The target was a DUF3221 domain-containing protein from Bacillaceae.

Target sequence: MFMLTGCSFSQGEAIESIKGEIEKVDAEDHSVLVGCSDDMHLKKEDKDNLIQYLCTVNVSEETSVINEKTGERLSFSNLNVGQLVKVMLTRPQEVNKNQETRVMTAKEIIAY

Starting minibinder sequence: MKILKMKLEYDENSKSKYPYSIFVRVDRELSDKEAKKLYYKLKKKSKFSSSRTLFLDGPGEDGLEDVLIKFKSKKEAEELKEVIEEFFNKLN

Here is the predicted structure of the unmutated complex.
Amino acid sequence: MFMLTGCSFSQGEAIESIKGEIEKVDAEDHSVLVGCSDDMHLKKEDKDNLIQYLCTVNVSEETSVINEKTGERLSFSNLNVGQLVKVMLTRPQEVNKNQETRVMTAKEIIAY
Amino acid sequence: MKILKMKLEYDENSKSKYPYSIFVRVDRELSDKEAKKLYYKLKKKSKFSSSRTLFLDGPGEDGLEDVLIKFKSKKEAEELKEVIEEFFNKLN
Repeated sequence: MFMLTGCSFSQGEAIESIKGEIEKVDAEDHSVLVGCSDDMHLKKEDKDNLIQYLCTVNVSEETSVINEKTGERLSFSNLNVGQLVKVMLTRPQEVNKNQETRVMTAKEIIAY
Repeated sequence: MKILKMKLEYDENSKSKYPYSIFVRVDRELSDKEAKKLYYKLKKKSKFSSSRTLFLDGPGEDGLEDVLIKFKSKKEAEELKEVIEEFFNKLN
């Protein structure tokens, strides 16, 4: 049975989650901007970077939002700037300096 | 460069050390060099060095850039708003 393609080792490693602080809540777009520079595989020349990167995290009606300490189910309206979150993505994707790769949909958000 | 949206925001429920922000949407993407130039310009004008100050957003609109700049105080944000506005207006 063929389980792998010959291109499985391509440009970058897809990630399944990001972890960072919420930097902005956009109620109109039902999304949050989460710092994701730590989850990016930045090159050495970019590590002195005074510029931080944001990931746009779309929060759908199917997204599970959970308080890590209590296990309580939360809603979008409970997400606030400065809150540390772990975001599990609906599908693995590469996240890099290209703006297009920093847009994603949350399967689950764990709020700490 | 054309500023499409610019607003000073405060999140009263914020847990961040930097609860004030200026959001800017412009009509084209910024290069890393241009973003760093803005950062150093702001650093010269204030004690800006301890913040996660400049965030480049992903593409929300075709060919546009959203920039989020964080501040510890309202006074700092208000003082630098015109510096930021002038910076973008002078870019090609």

All structures and effects on binding described here were computed, not measured.

## Mutant 1: F55->M

Binder F55, in strand 3, lay against target E23, Q52 and L54. Its replacement with methionine was predicted to be neutral, and the starting design remained the incumbent. M55 only grazed target Q52 and L54, suggesting that the ring's fuller packing was dispensable.

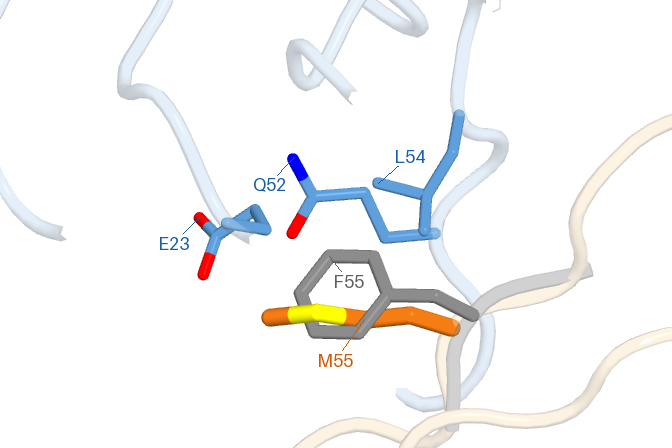
F55->M beside target E23, Q52 and L54, with the old side chain in gray, the new one in orange and target residues in blue. Each close-up shows one of several predicted models, with close polar atoms joined by dashes; a bond that most other predictions lack is treated as absent in the text.

## Mutant 2: E9->M

In strand 1, binder E9 formed a salt bridge with target K24. Computed binding went down with methionine. M9 made no lasting target contact, so the lost charge pair probably explained the decline.

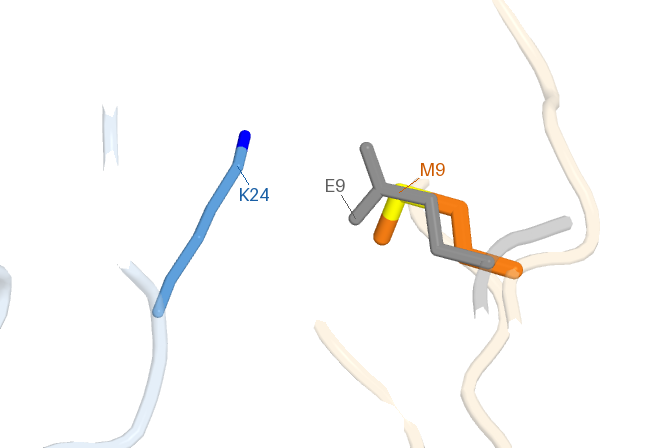
E9->M with target K24.

## Mutant 3: D57->Q

Binder D57, in strand 3, made a backbone hydrogen bond to target Q99. Glutamine was predicted to be beneficial, and this mutant became the incumbent. Q57 packed against target L33 and L54 and hydrogen-bonded to target T56. Elsewhere, binder T53 met target Q52, and binder L64 gained a backbone hydrogen bond to target Q99. A longer, uncharged side chain plausibly suited this partly hydrophobic patch better than a short carboxylate.

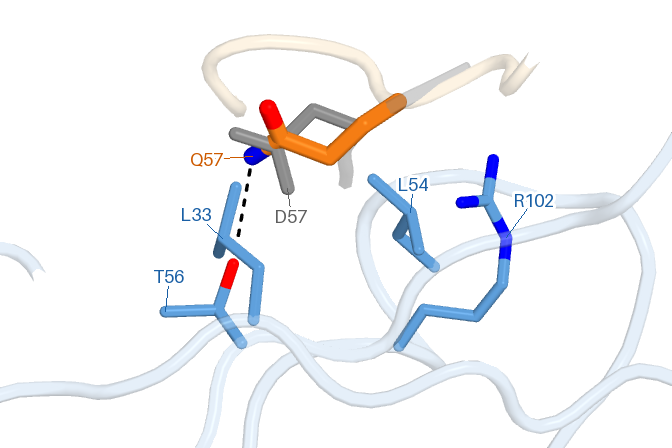
D57->Q with target L33, L54, T56 and R102.

## Mutant 4: K70->Y

From strand 4, binder K70 rested against target E23, forming a salt bridge and a hydrogen bond to its backbone. The tyrosine mutant was predicted to bind far more weakly. Y70 still packed and hydrogen-bonded there, but the salt bridge was gone, and binder S14 lost contact with target V81. Neutral hydrogen bonding apparently could not replace a positive charge beside this glutamate.

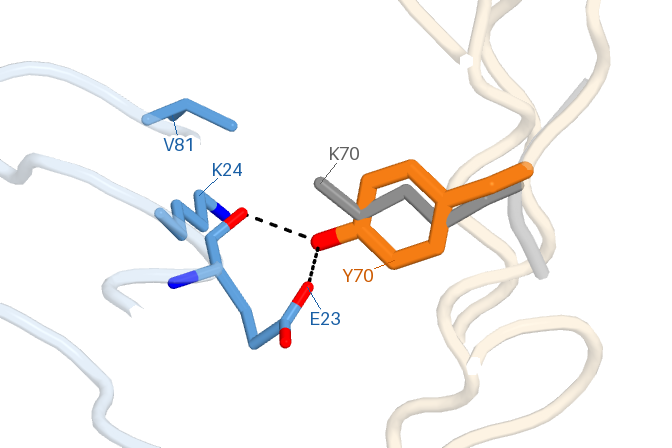
K70->Y with target E23, K24 and V81.

## Mutant 5: D32->E

Binder D32, in helix 1, hydrogen-bonded to target Y53 and formed a salt bridge with target K97, but sat near the like charge of target D46. Glutamate was predicted to be tolerated without advantage and was not retained. E32 added packing against target K97 while keeping both the attractions and the likely repulsion, which may have left the balance unchanged.

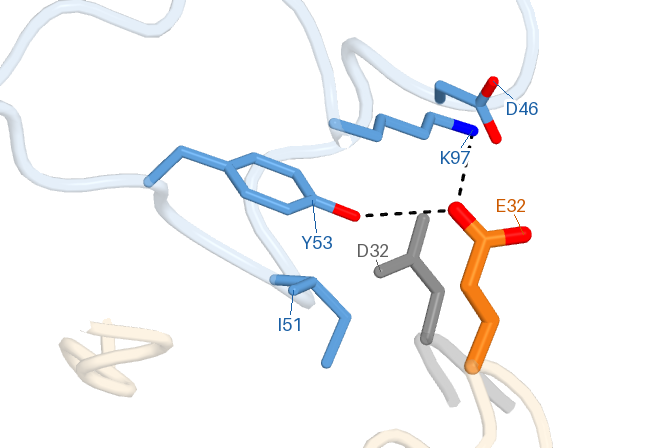
D32->E with target D46, I51, Y53 and K97.

## Mutant 6: F55->M

This change recurred in the incumbent carrying Q57, where binder F55 still contacted target E23, Q52 and L54. Computed binding held steady, and phenylalanine stayed. M55 packed against target E23 and L54, consistent with a flexible hydrophobic chain standing in for the ring.

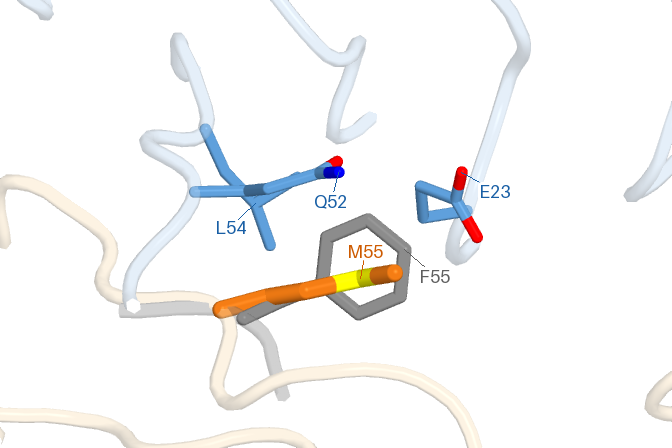
F55->M with target E23, Q52 and L54.

## Mutant 7: D32->P

Proline replaced binder D32, the partner of target Y53 and K97 and neighbor of target D46. The change was predicted to be deleterious. P32 merely brushed target Y53, and binder L56 lost a backbone hydrogen bond to target R102. Beyond removing polar contacts, proline may have constrained the helix backbone unfavorably.

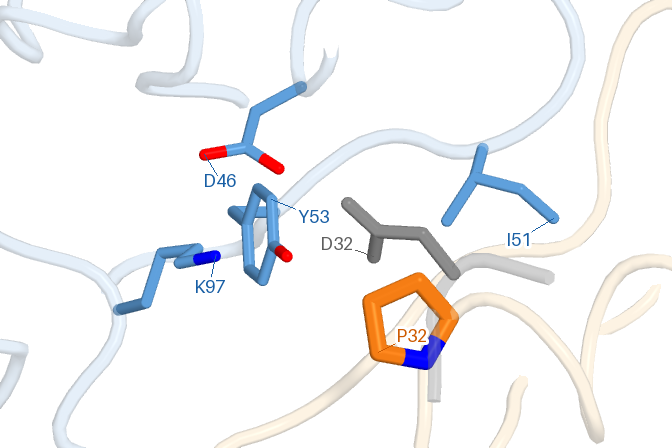
D32->P with target D46, I51, Y53 and K97.

## Mutant 8: D11->T + F55->P + L56->F

Binder loop residue D11 touched target V81, and binder F55 covered target E23, Q52 and L54. Binder L56 packed against target I51 and Y53 and paired its backbone with target Q52 and L54. Together, the changes were predicted to be damaging.

Binder T11 kept its contact, P55 made only glancing ones, and F56 lay against target E23, Q52 and L54 without backbone pairing. Binder L54 also lost its backbone bond to target Q52. Proline fits poorly in strands and may have disrupted the pairing, although no change was isolated.

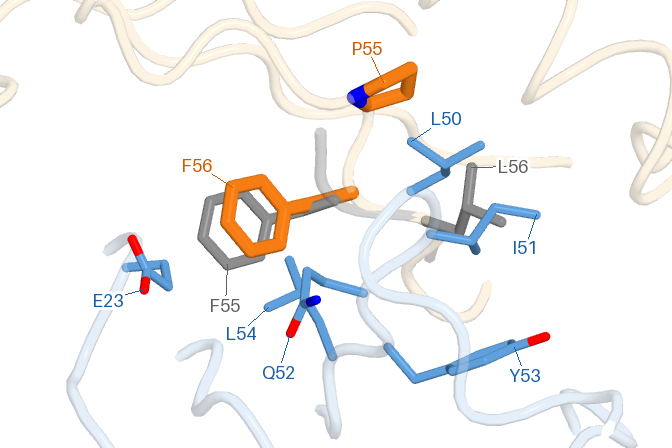
F55->P + L56->F with target E23, L50, I51, Q52, Y53 and L54.

## Mutant 9: A35->Q

Binder A35, in helix 1, sat against target I51. With glutamine, computed binding went down. Q35 kept that contact, but the backbone bond to target Q52 passed from binder L54 to binder F55. The larger side chain may have crowded the site and nudged strand 3 out of register.

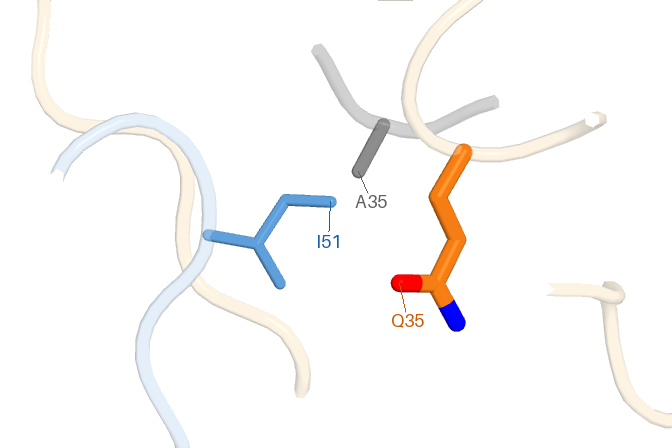
A35->Q with target I51.

## Mutant 10: L64->N

Binder loop residue L64 made a backbone hydrogen bond to target Q99. Asparagine was predicted to be neutral, leaving the incumbent in place. N64 had no persistent target contact, but binder P59 now touched target Q99, suggesting that this loop could trade one contact for another at little cost.

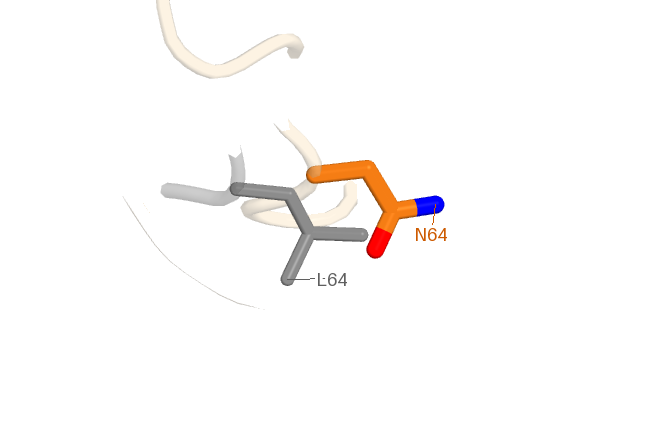
L64->N, with no target residue near enough to show.

## Mutant 11: D32->V

Valine replaced binder D32, removing the carboxylate that engaged target Y53 and K97 near target D46. Computed binding was essentially unchanged, and the incumbent kept aspartate. V32 only skimmed target Y53. Relief of charge repulsion may have offset the lost bonds, without the backbone constraint of proline.

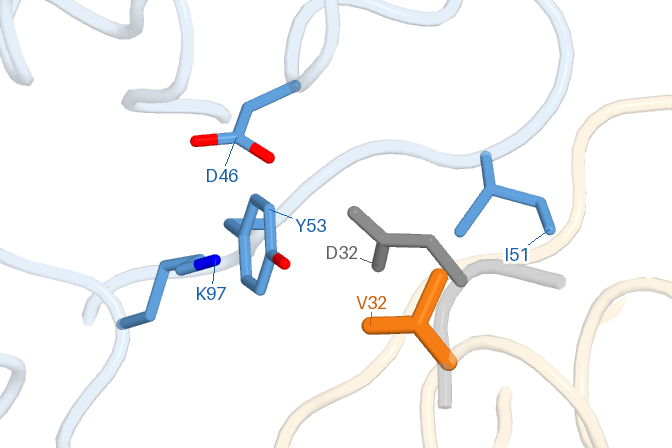
D32->V with target D46, I51, Y53 and K97.

## Mutant 12: K36->D

In helix 1, binder K36 packed against target D48 and formed a salt bridge with it. Aspartate was predicted to be severely damaging. D36 made only marginal contact with target I51, and binder L64 lost its bond to target Q99. Reversing the charge probably turned attraction to this acidic loop into repulsion.

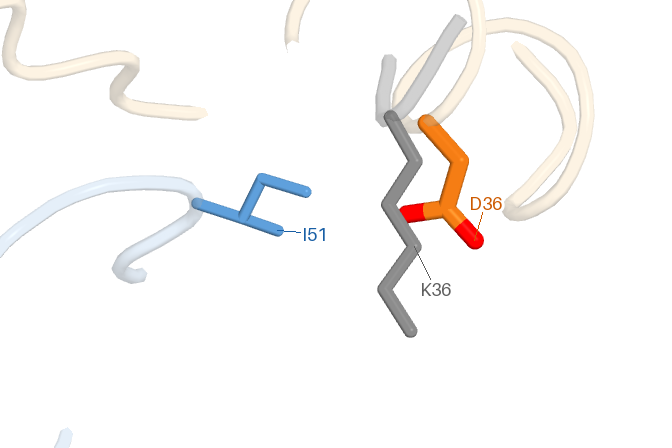
K36->D with target I51, the old binder superimposed on the new pose.

## Mutant 13: L56->N

Binder L56 packed against target I51 and Y53 and made backbone hydrogen bonds with target Q52, L54 and R102. The asparagine mutant was predicted to bind more weakly. N56 touched only target L54 and made none of those bonds. Leucine's hydrophobic fit likely helped hold the strand in position for pairing.

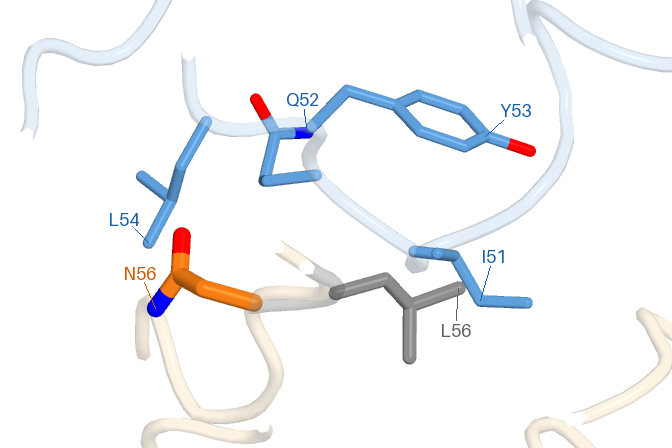
L56->N with target I51, Q52, Y53 and L54.

## Mutant 14: E65->S

Binder E65, in strand 4, scarcely reached target Q99. Serine was predicted to be neutral and was not carried forward. S65 was equally peripheral, which probably explained the tolerance. Binder L54 lost its backbone bond to target Q52, but new contacts, including a salt bridge from binder R52 to target E23, may have compensated.

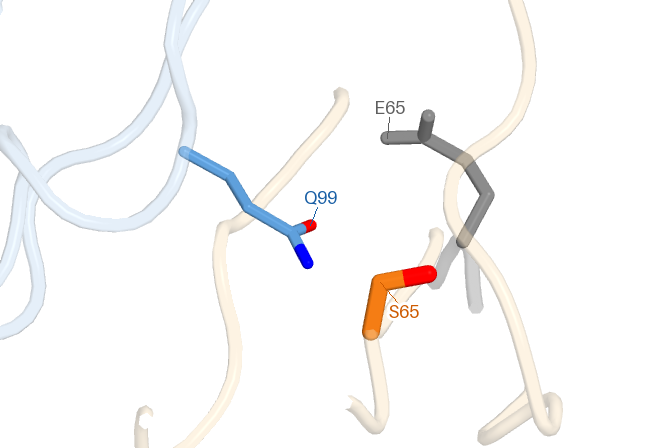
E65->S with target Q99.

## Mutant 15: L54->I

Binder L54, in strand 3, paired its backbone with target L50 and Q52 and leaned on target I51. Computed binding went up with isoleucine, making this mutant the incumbent. I54 kept both backbone bonds but not the packing, while binder T53 gained a hydrogen bond to the backbone of target N49. The contacts alone gave no clear explanation, though beta-branched isoleucine favors strands and may have steadied the pairing.

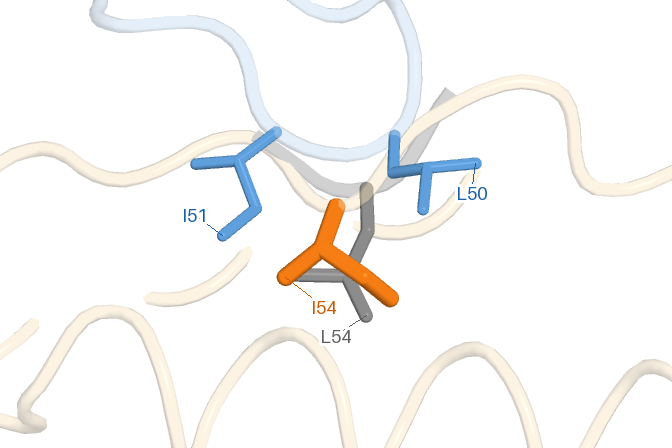
Binder L54->I with target L50 and I51.

## Mutant 16: D32->V + T53->K + Q57->N

Binder D32 engaged target Y53 and K97 near target D46. Binder loop residue T53 bonded to the backbone of target N49 and touched target I51 and Q52, while binder Q57 contacted target L33, L54 and T56. The triple mutant was predicted to bind more tightly and became the incumbent.

V32 packed against target D46, I51 and Y53. K53 kept the bond to target N49 and lay along target L50 and Q52, whereas N57 contacted only target L54. Binder G58 gained a backbone hydrogen bond to target R102. Removing an acid and adding a lysine may have suited the acidic region around target D46 and D48. No single change could be credited, and D32->V alone had been predicted to be neutral in an earlier incumbent.

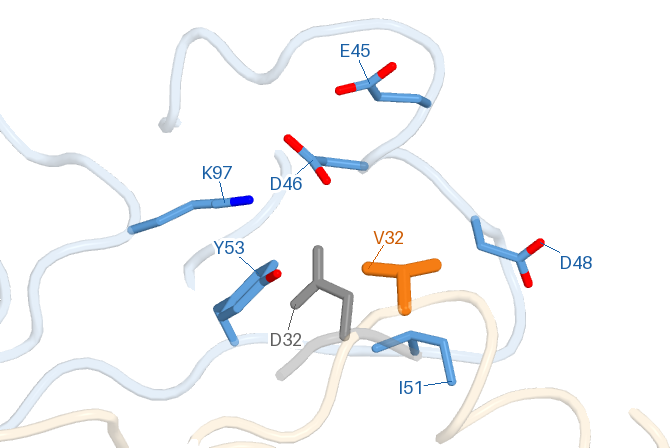
D32->V with target E45, D46, D48, I51, Y53 and K97.

## Mutant 17: V32->E

Binder V32 nestled against target D46, I51 and Y53. Glutamate was predicted to be deleterious. E32 touched target I51 and restored the bonds to target Y53 and K97, but binder K36 and I54 lost packing against target D48 and I51, respectively. Because glutamate and valine had each matched aspartate earlier, the preference here seemed to depend on the surrounding changes.

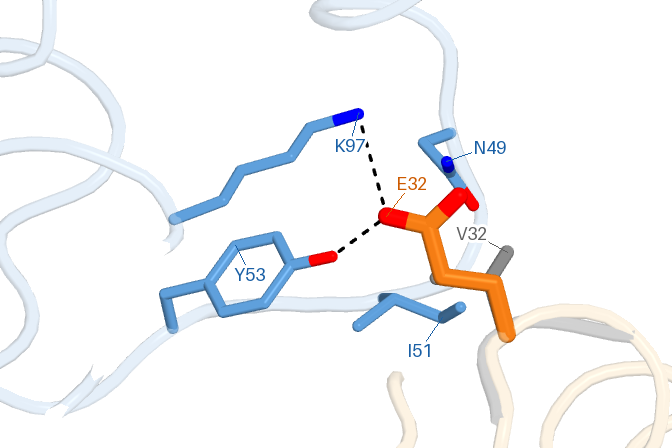
V32->E with target N49, I51, Y53 and K97, the old binder superimposed on the new pose.

## Mutant 18: G58->H

Binder G58, in the loop after strand 3, made a backbone hydrogen bond to target R102. Histidine lowered computed binding. H58 packed against target Q99 instead, and binder K53 lost its bond to target N49. Glycine may have allowed a close approach or backbone shape that histidine could not adopt.

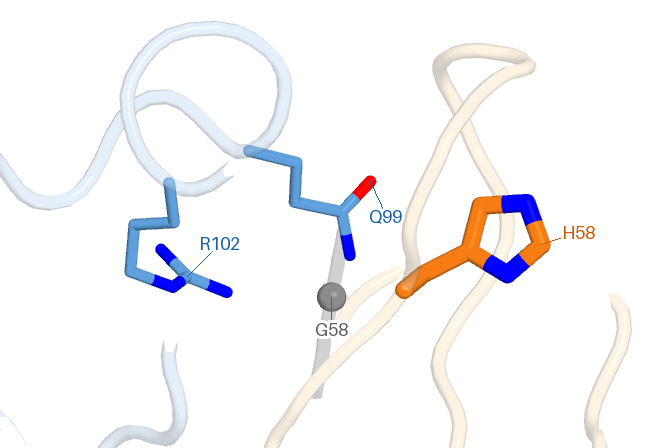
G58->H with target Q99 and R102.

## Mutant 19: R52->V

Binder loop residue R52 made only faint contact with target L50. The valine mutant was predicted to bind more weakly. V52 had no stable target contact, binder K15 lost packing against target N80 and Q83, and binder V32 no longer met target D46. The residue's own contacts did not explain the result; altered loop shape or reduced positive charge may have contributed.

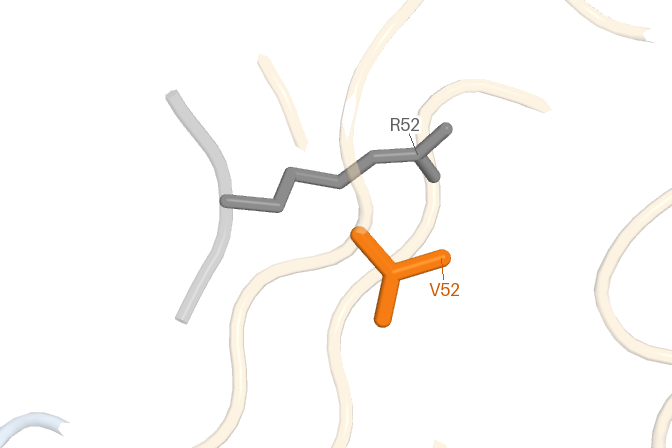
R52->V, with the old binder superimposed on the new pose and no target residue near enough to show.

## Final design and interface preferences

The best design was mutant 16, which carried D32->V + T53->K + L54->I + D57->N relative to the start. It was predicted to bind far more tightly than the starting design, and its interface was modelled with confidence.

Final sequence: MKILKMKLEYDENSKSKYPYSIFVRVDRELSVKEAKKLYYKLKKKSKFSSSRKIFLNGPGEDGLEDVLIKFKSKKEAEELKEVIEEFFNKLN

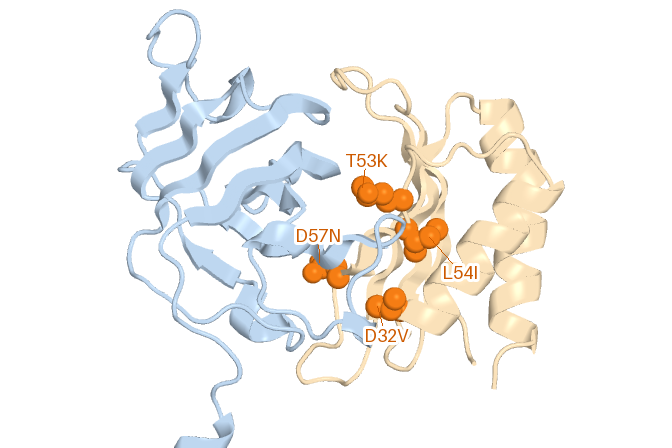
The final complex, with the target in pale blue, the binder in pale orange and side chains that differ from the start as orange spheres.

The predictions favored a binder strand paired backbone to backbone with target L50, Q52 and L54. On that strand, they preferred isoleucine at binder position 54 and leucine at 56, the latter packed against target I51 and Y53. Binder position 55 accepted phenylalanine or methionine. An uncharged amide suited binder position 57, although only glutamine was tested alone, and glycine was preferred to histidine at 58.

Around the strand, the predictions favored complementary charges, above all binder K36 with target D48 and binder K70 with target E23. Binder E9 opposite target K24 also mattered in the starting design. In the binder helix, small alanine suited position 35 against target I51, and valine suited position 32 once binder K53, I54 and N57 were present.

The changes to avoid, by these predictions, were removing or reversing those paired charges, placing proline at binder position 32 or possibly within the pairing strand, introducing a polar side chain at 56, adding bulk at 35 or 58, and exchanging the arginine at 52 for valine.